# Design review: a minibinder against GMP synthase

An arginine gives this site its character: a positive charge at the edge of a nonpolar surface built from methionine, proline, leucine and phenylalanine. A binder here has to cover the greasy part without mishandling the charge. The target is the glutamine-hydrolyzing GMP synthase of Bacteria, an enzyme of guanine nucleotide synthesis, and the sequence shown may be only one of its domains. The binder is a 64-residue minibinder. Every structure and every change in binding described here is computed; none is measured.

Target sequence: MLLIIDNQSAFIKKYKRQYLAEQDFDYVFFDHNQPITLSSKTKIKGIILSGGKGNPFEPLNLTSNFVAMMNFNVPILGFCLGHEIIAVAHRGRIKKMPEYHGKKEMVTITKPEDPIFTGLEKTEILLVKRHSFFVAELPDSFESLASSDTCDTEIIKHKSKPIYGFQSHPEVSGPEGIVMVNNFLRMCKIIA

Starting binder sequence: MESLKITFKNKVIKGEKKNGKLIMKLYRKGKKKVIKTVEIDLSNTKDPEPEVQKHLEALLKLKI

Backbone model:
């Protein structure tokens, strides 16, 4: 089963309607501070932390994100706010952008051998970006897999665990974005 | 064994899974002395213990 923490994201809800609704695997949504309650027979295989308007410096409003990461030992994928939460939780540092970034941007893949990129034909991918914060100091346990003109930490990965963060929104960036999300779901063994 | 870190106001909470247990330790920011430890046994559960969220919220609200 895929566990999704919804940080009040219109984009994760669009992804649900356009892709998850037609899938044959089980998934469950919890809000950013809703207690995670599952049946004893439920096996979580992967976690998605959505984007949203939350403040990563105010963890009382984001408790379900931290509970999900603390309770389970499974692959984790974060989008925008979720990516920032992953970085802060691993001792990274985020900073506010000089200006809000609210447009698509070309993202350059710098480590194309990573399994998250399997099946991409290009190393430059146009992705939806909508954020006020960025990962200014990467956690020591993480590496950057992609950069853009505005951000050196566009895609981050834990050096030894399947934990990924995207400053962008691959879940709504069209076919190339969905290729990367599906590669994550394959790492979870949720899809073949 | 990597621990997760939460910083809030003058508090730092470090969470670590070890031997099927979740251990959360509360510190004053910039200090090494442990103020409080919460240990929750997760070895026989497949879902989040309801107490994990309750304990995390209590630590975040605790005045120190």
């Amino acid at each position: 089963m895929l566990l999704i923490i919804d940080n009040q994201s219109a984009f994760i809800k669009k992804y649900k309607r356009q892709y998850l609704a037609e899938q044959d695997f089980d998934y469950v949504f919890f809000d950013h501070n809703q207690p995670i309650t599952l049946s004893s027979k439920t096996k979580i295989k992967g976690i998605i932390l959505s984007g949203g308007k939350g403040n990563p410096f105010e963890p009382l409003n984001l408790t379900s994100n931290f509970v999900a990461m603390m309770n389970f030992n499974v692959p984790i994928l974060g989008f925008c706010l979720g990516h920032e939460i992953i970085a802060v939780a691993h001792r990274g540092r985020i900073k506010k952008m000089p200006e809000y970034h609210g447009k698509k941007e070309m993202v350059t893949i710098t480590k194309p051998e990573d399994p998250i990129f399997t099946g991409l034909e290009k190393t430059e991918i146009l992705l939806v970006k909508r954020h006020s914060f960025f990962v200014a100091e990467l956690p020591d346990s993480f590496e950057s897999l992609a950069s853009s003109d505005t951000c050196d930490t566009e895609i981050i990965k834990h050096k030894s665990k399947p934990i990924y963060g995207f400053q962008s929104h691959p879940e709504v960036s069209g076919p190339e974005g969905i290729v990367m999300v599906n590669n994550f779901l394959r790492m979870c063994k949720i899809i073949a | 064994m990597e621990s997760l870190k939460i910083t809030f106001k003058n508090k730092v909470i470090k969470g670590e899974k070890k031997n099927g247990k979740l251990i959360m330790k509360l510190y004053r920011k910039g200090k090494k002395k442990v103020i409080k430890t919460v240990e929750i046994d997760l070895s026989n559960t497949k879902d989040p213990e309801p107490e994990v969220q309750k304990h995390l919220e209590a630590l975040l609200k605790l005045k120190i």

The arginine is the target's Arg91. In the starting model, the binder's Ser3 hydrogen-bonds to it, and Lys5 and Lys14 lie nearby. The binder's first strand also places Leu4 on the target's Met69 and Met70, and Ile6 and Phe8 around its Pro59. The binder's helix covers another stretch, from the target's Asn33 to Leu60 and Thr63.

## 1. Candidate E2S/I6F/F8R

This candidate changes three binder residues near the start of the chain. Glu2 hydrogen-bonds to the target's Ser141, Ile6 packs against Pro59 and Phe66, and Phe8 covers Glu58, Pro59 and Leu60. Under E2S/I6F/F8R, the interface with the target is predicted to become far weaker than in the starting design, which stays the best so far. The model gives no reliable placement, so there are no new contacts to read. Arg8 puts a charge where an aromatic ring met a largely nonpolar patch, a possible cause, but the three effects cannot be separated.

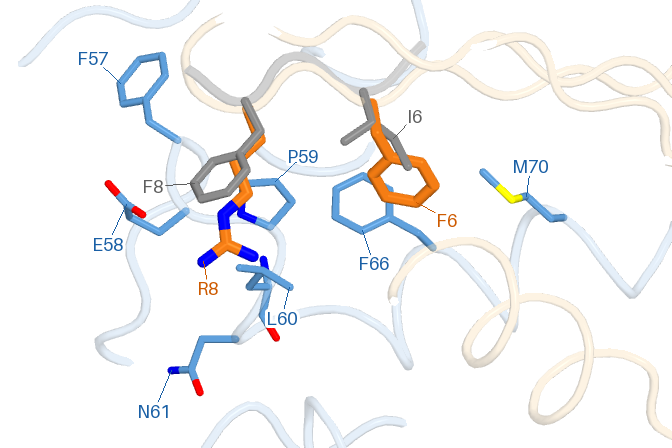
Close-up of I6F and F8R laid onto the earlier design's pose, with old side chains gray, new ones orange and target residues including Pro59, Leu60 and Phe66 blue. Dashes in these pictures mark polar contacts in a single prediction; the text goes by what most predictions agree on, which may be fewer bonds.

## 2. Candidate L4K/K17N/L42M

Leu4, on the binder's first strand, packs against the target's Met69, Met70, Ala89 and His90. Lys17, on the second strand, packs on Asn71 and its side chain hydrogen-bonds to that residue's backbone. Leu42, in a loop, only grazes Asn71. The L4K/K17N/L42M combination is predicted to compromise affinity for the target severely, and the starting design is retained. Its binding arrangement is too uncertain to interpret. Lys4 would set a charge against two methionines, which probably does not help, though the trial cannot assign blame among the three.

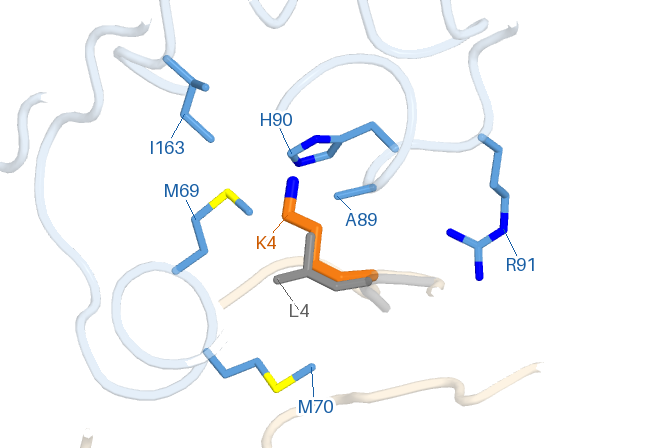
Close-up of L4K laid onto the earlier design's pose, with the target's Met69, Met70, Ala89 and His90 among the residues drawn.

## 3. Candidate L60M

The binder's Leu60, near the end of the helix, packs against the target's Pro59 and the target's own Leu60. Our model estimates that L60M, a single substitution in the starting design, greatly diminishes binding, so leucine stays. No dependable pose emerges. Methionine is also nonpolar and of similar size, so the contacts do not explain so large a predicted loss.

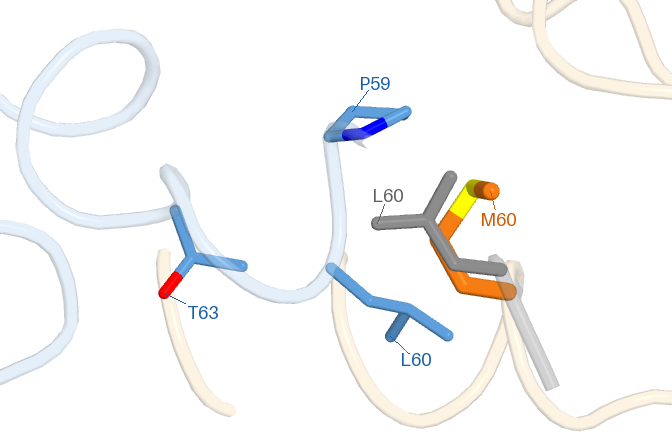
Close-up of L60M laid onto the earlier design's pose, with the target's Pro59, Leu60 and Thr63.

## 4. Candidate F8L/K17D/E49K

Three binder positions change again. Phe8 packs on the target's Glu58, Pro59 and Leu60; Lys17 holds Asn71 by packing and by a hydrogen bond to its backbone; Glu49, on the helix, makes only slight contact with Asn71. Applied to the starting design, still the best so far, F8L/K17D/E49K is predicted to disfavor binding strongly, and none of it is kept. The model does not commit to an interface. Leu8 is smaller than phenylalanine and not aromatic, while Asp17 and Lys49 both reverse charge; any of these may contribute.

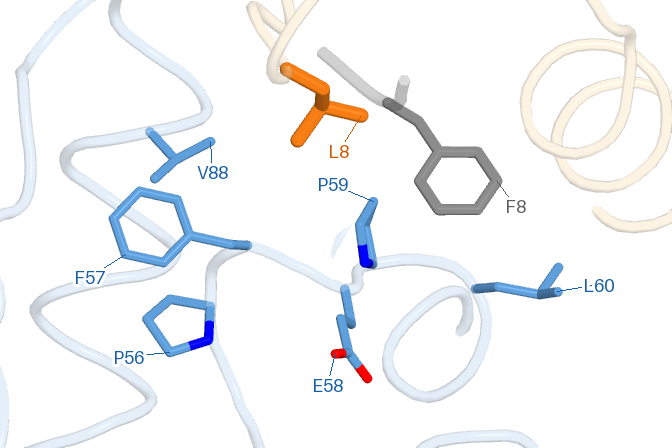
Close-up of F8L, with the target's Glu58, Pro59, Leu60 and Val88 among the residues drawn.

## 5. Candidate K61L

Lys61 sits beside the binder's Leu60 on the helix and packs on the target's Leu60. K61L, made alone in the starting design, is evaluated for its effect on binding, and the predicted call is strongly unfavorable. Lysine remains. The new pose cannot be trusted in detail. A leucine might be expected to suit a leucine partner, so the recorded contact gives no explanation.

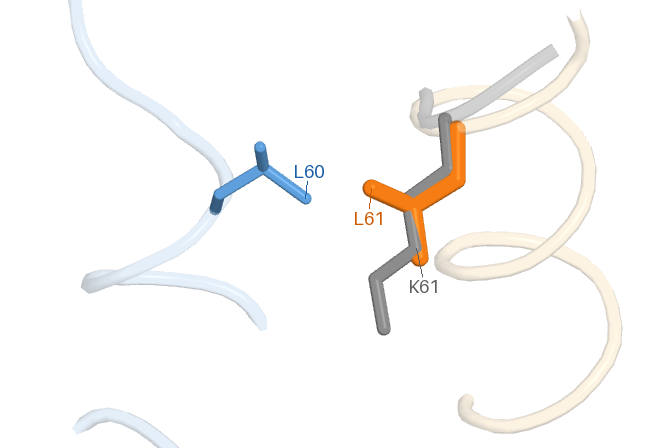
Close-up of K61L, with the target's Leu60.

## 6. Candidate L60F

This candidate returns to the binder's Leu60, which packs on the target's Pro59 and Leu60, and substitutes a larger aromatic side chain. Under L60F, the interface with the target is predicted to become far weaker, and the starting design remains the best so far. Again there is no well-defined pose. Phenylalanine's extra bulk may fit poorly, but size alone cannot account for the similar loss predicted with methionine.

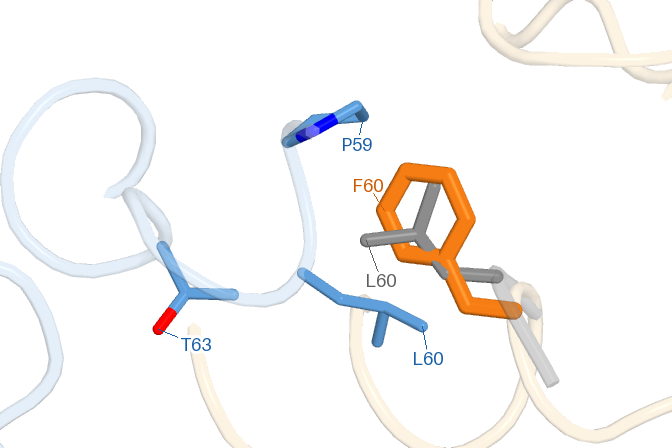
Close-up of L60F laid onto the earlier design's pose, with the target's Pro59, Leu60 and Thr63.

## 7. Candidate E2I

Glu2, in the loop before the binder's first strand, hydrogen-bonds to the target's Ser141. Here it alone changes. The E2I mutation is predicted to compromise affinity for the target badly, so the starting design carries on unchanged. The model finds no arrangement it can support. Isoleucine's side chain cannot form a hydrogen bond, and losing the link to Ser141 is a likely part of the reason.

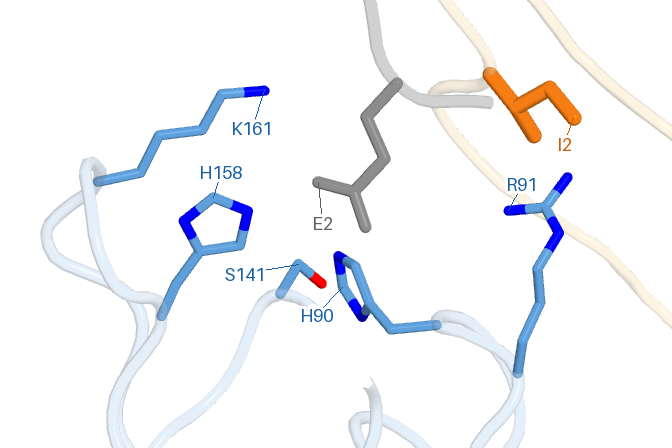
Close-up of E2I laid onto the earlier design's pose, with the target's Arg91, Ser141 and His158 among the residues drawn.

## 8. Candidate K17R

Lys17, on the binder's second strand, packs on the target's Asn71 and hydrogen-bonds to its backbone. K17R keeps the positive charge on a larger side chain. Our model estimates that K17R boosts binding relative to the starting design, and the substitution is carried forward. Arg17 packs on both Met70 and Asn71, although the hydrogen bond is no longer listed, and the binder's Leu56 gains contact with Thr63. The broader packing available to arginine may underlie the gain.

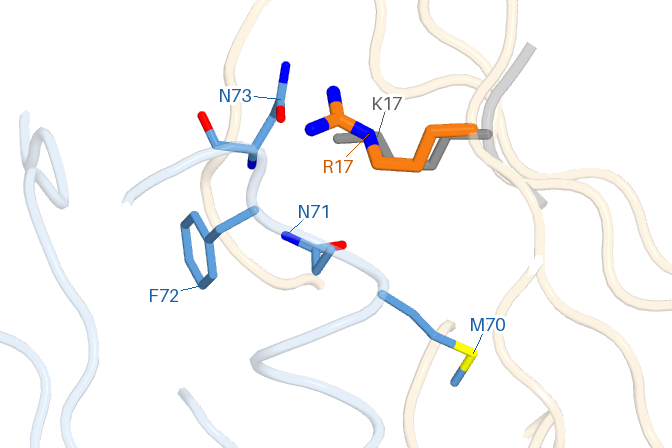
Close-up of K17R, with the target's Met70, Asn71, Phe72 and Asn73.

## 9. Candidate L60K

With Arg17 now in the background, the binder's Leu60 still packs on the target's Pro59 and Leu60. This candidate makes it a lysine. Applied to the best design so far, L60K is predicted to disfavor binding, and it is not kept. The binder adopts a different pose, in which Lys60 has no lasting contact with the target. A charged side chain is probably a poor match for that nonpolar pair.

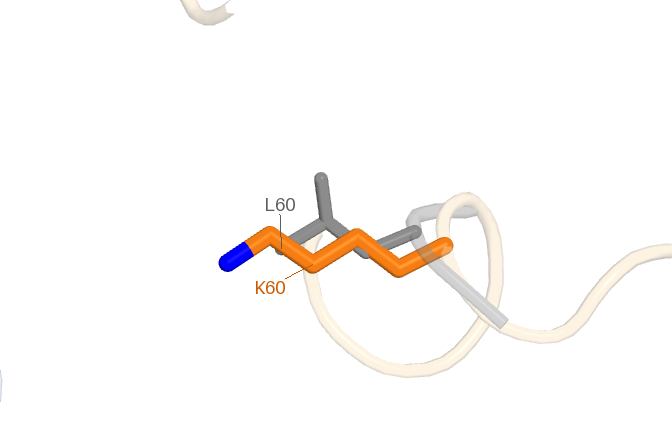
Close-up of L60K with the old binder laid onto the new pose; no target residue is close enough to be drawn.

## 10. Candidate R17A

Arg17, carried from K17R, packs on the target's Met70 and Asn71. R17A cuts it back to a small, uncharged side chain. R17A is evaluated for its effect on binding to the target, and the predicted call is strongly unfavorable; arginine stays. The model no longer offers a credible interface. Alanine has neither the reach nor the charge of arginine, so the likely loss is the contact made by the long side chain.

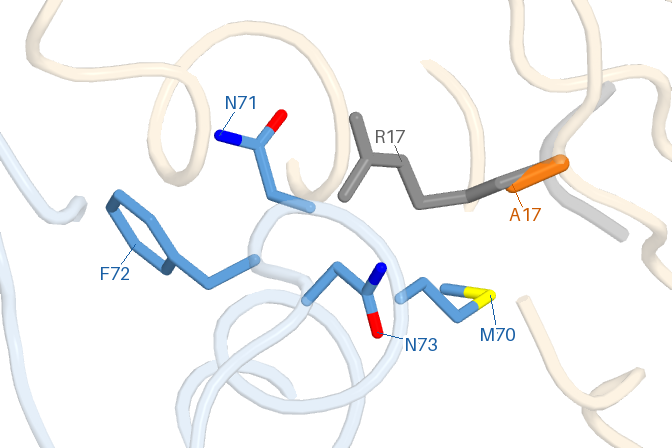
Close-up of R17A laid onto the earlier design's pose, with the target's Met70, Asn71, Phe72 and Asn73.

## 11. Candidate K5R

Lys5, on the binder's first strand, pairs backbone to backbone with the target's Ala89 and packs on Arg91. K5R exchanges one positive residue for another. Under K5R, the interface with the target is predicted to become far stronger, and Arg5 joins Arg17 in the best design so far. The pairing with Ala89 and the packing on Arg91 persist, with two like charges close together. On the helix, Glu49 takes over contacts with Ile36, Asn71 and Phe72 that Pro48 gives up. These contacts do not clearly explain so large a gain.

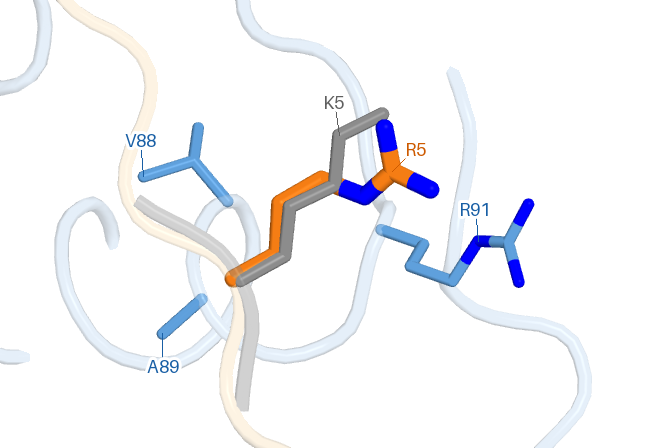
Close-up of K5R, with the target's Val88, Ala89 and Arg91.

## 12. Candidate L42K/D47E/P50V

Three binder residues with marginal contacts change together: Leu42 grazes the target's Asn71, Asp47 grazes Leu38, and Pro50, on the helix, lightly touches Ile36 and Thr37. The L42K/D47E/P50V combination is predicted to boost affinity for the target, and all three substitutions are carried forward. Lys42 now hydrogen-bonds through its side chain to the backbone of Asn71. Glu47 shifts its slight contact to Thr37, while Val50 touches the same residues as before. Elsewhere, Leu22 gains Asn71 and Ile6 loses Met70. The new polar contact is a plausible contributor, but the trial does not isolate it.

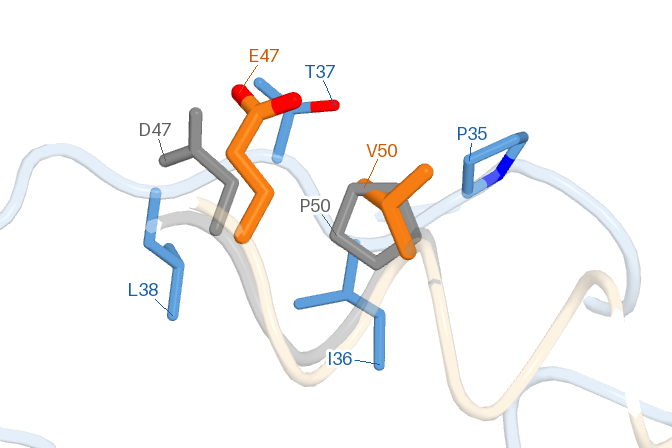
Close-up of P50V and D47E, with the target's Pro35, Ile36, Thr37 and Leu38.

## 13. Candidate E49P/V52T/Q53F

All three positions lie on the binder's helix. Glu49 packs on the target's Ile36, Asn71 and Phe72; Val52 packs on Val67 and Asn71; Gln53 packs on Pro35 and Val67 and hydrogen-bonds to Thr63 and to the backbone of Asn33. Our model estimates that E49P/V52T/Q53F greatly diminishes binding, and the best design so far is unchanged. No pose is secure enough to analyze. Phe53 cannot replace the glutamine side chain's hydrogen bonds, which may matter, but the combination hides each share.

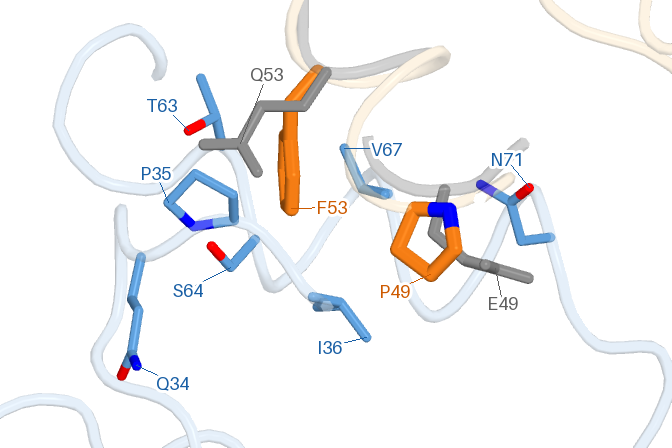
Close-up of Q53F and E49P laid onto the earlier design's pose, with the target's Pro35, Ile36, Thr63, Val67 and Asn71 among the residues drawn.

## 14. Candidate Q53F

Here Gln53, with its hydrogen bonds to Thr63 and the backbone of Asn33, is replaced alone. Applied to the best design so far, Q53F is predicted to disfavor binding, and glutamine is retained. Phe53 packs on the target's Asn33, Gln34, Pro35, Thr63 and Val67. Val50 also gains Pro35, and Glu57 gains a hydrogen bond to Thr63. The added contacts evidently do not compensate in the model, perhaps because an aromatic ring cannot satisfy the polar groups glutamine served.

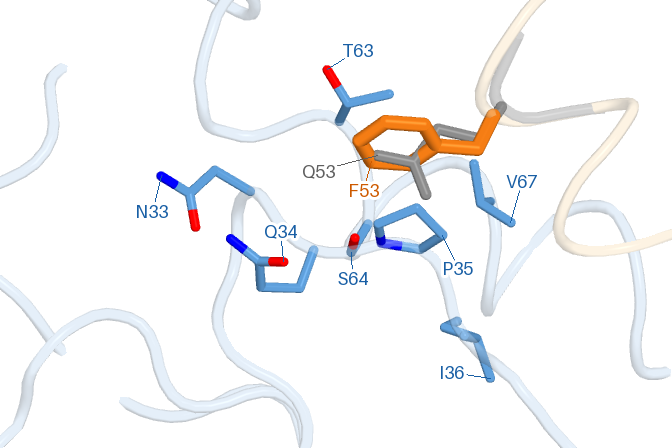
Close-up of Q53F, with the target's Asn33, Gln34, Pro35, Thr63 and Val67 among the residues drawn.

## 15. Candidate S3I/K42I/Q53A

Three polar binder residues become nonpolar. Ser3 hydrogen-bonds to the target's Arg91 through both backbone and side chain, Lys42 reaches the backbone of Asn71, and Gln53 bonds to Thr63 and the backbone of Asn33. S3I/K42I/Q53A is evaluated for its effect on binding, and the predicted call is strongly unfavorable; none is kept. The resulting pose is unreliable. All three new side chains lack hydrogen-bonding groups, a likely shared cause, though their separate costs remain unknown.

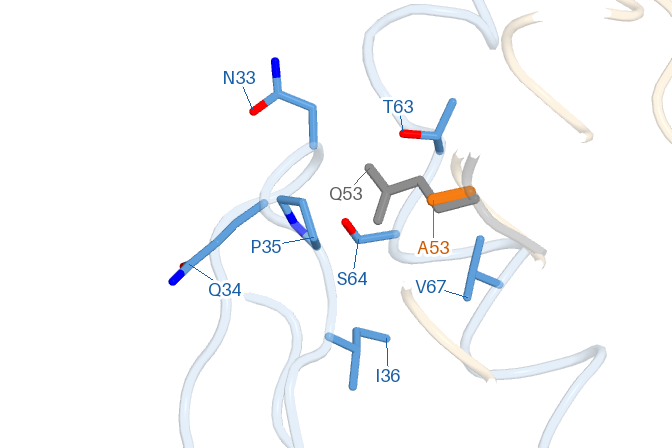
Close-up of Q53A laid onto the earlier design's pose, with the target's Asn33, Pro35, Thr63 and Val67 among the residues drawn.

## 16. Candidate K61F

Lys61, on the binder's helix, packs on the target's Leu60. K61F replaces it with an aromatic side chain. Under K61F, the interface with the target is predicted to become far weaker, so lysine stays. Phe61 still packs on Leu60, which means that loss of this contact cannot be the explanation. Like K61L, the substitution removes a positive charge, but the contacts show no partner for that charge.

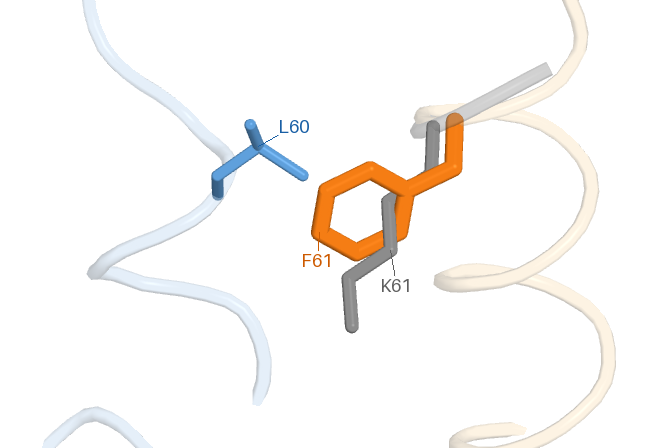
Close-up of K61F, with the target's Leu60.

## The best design overall

The overall best carries K5R, K17R, L42K, D47E and P50V, and is predicted to bind far more strongly than the starting design. In its confidently modelled interface, Arg17 hydrogen-bonds to the backbone of the target's Met69 and Met70 and to Asn73, while Glu2 reaches both Ser141 and His158.

Final binder sequence: MESLRITFKNKVIKGERKNGKLIMKLYRKGKKKVIKTVEIDKSNTKEPEVEVQKHLEALLKLKI

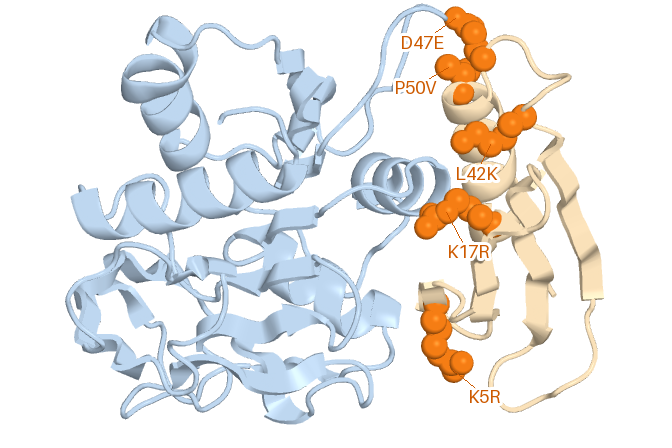
The whole final complex, with the target pale blue, the binder pale orange and the side chains that differ from the start shown as orange spheres.

## What this target wants from a binder

The predictions favor long, positively charged side chains at binder positions 5 and 17. Arginine outperforms lysine at both, and alanine at 17 is strongly disfavored. A positive residue near the target's Arg91 is therefore not automatically a fault.

They also favor polar side chains where the binder meets polar groups. Glu2 should stay able to hydrogen-bond to Ser141, and Gln53 is preferred over phenylalanine despite the ring's wider packing. Ser3 and Lys42 fit the same pattern, but were tested only in combinations.

On the nonpolar surface, leucine is the safest choice at position 60: methionine, phenylalanine and lysine are all predicted to be worse. Leu4, Ile6 and Phe8 suit the methionines and the area around Pro59, though their replacements were never tested alone. Lys61 is best left in place, even though its contacts do not show why.

The main things to avoid are charge against the nonpolar patch, loss of hydrogen-bonding groups, and the assumption that more packing means better binding.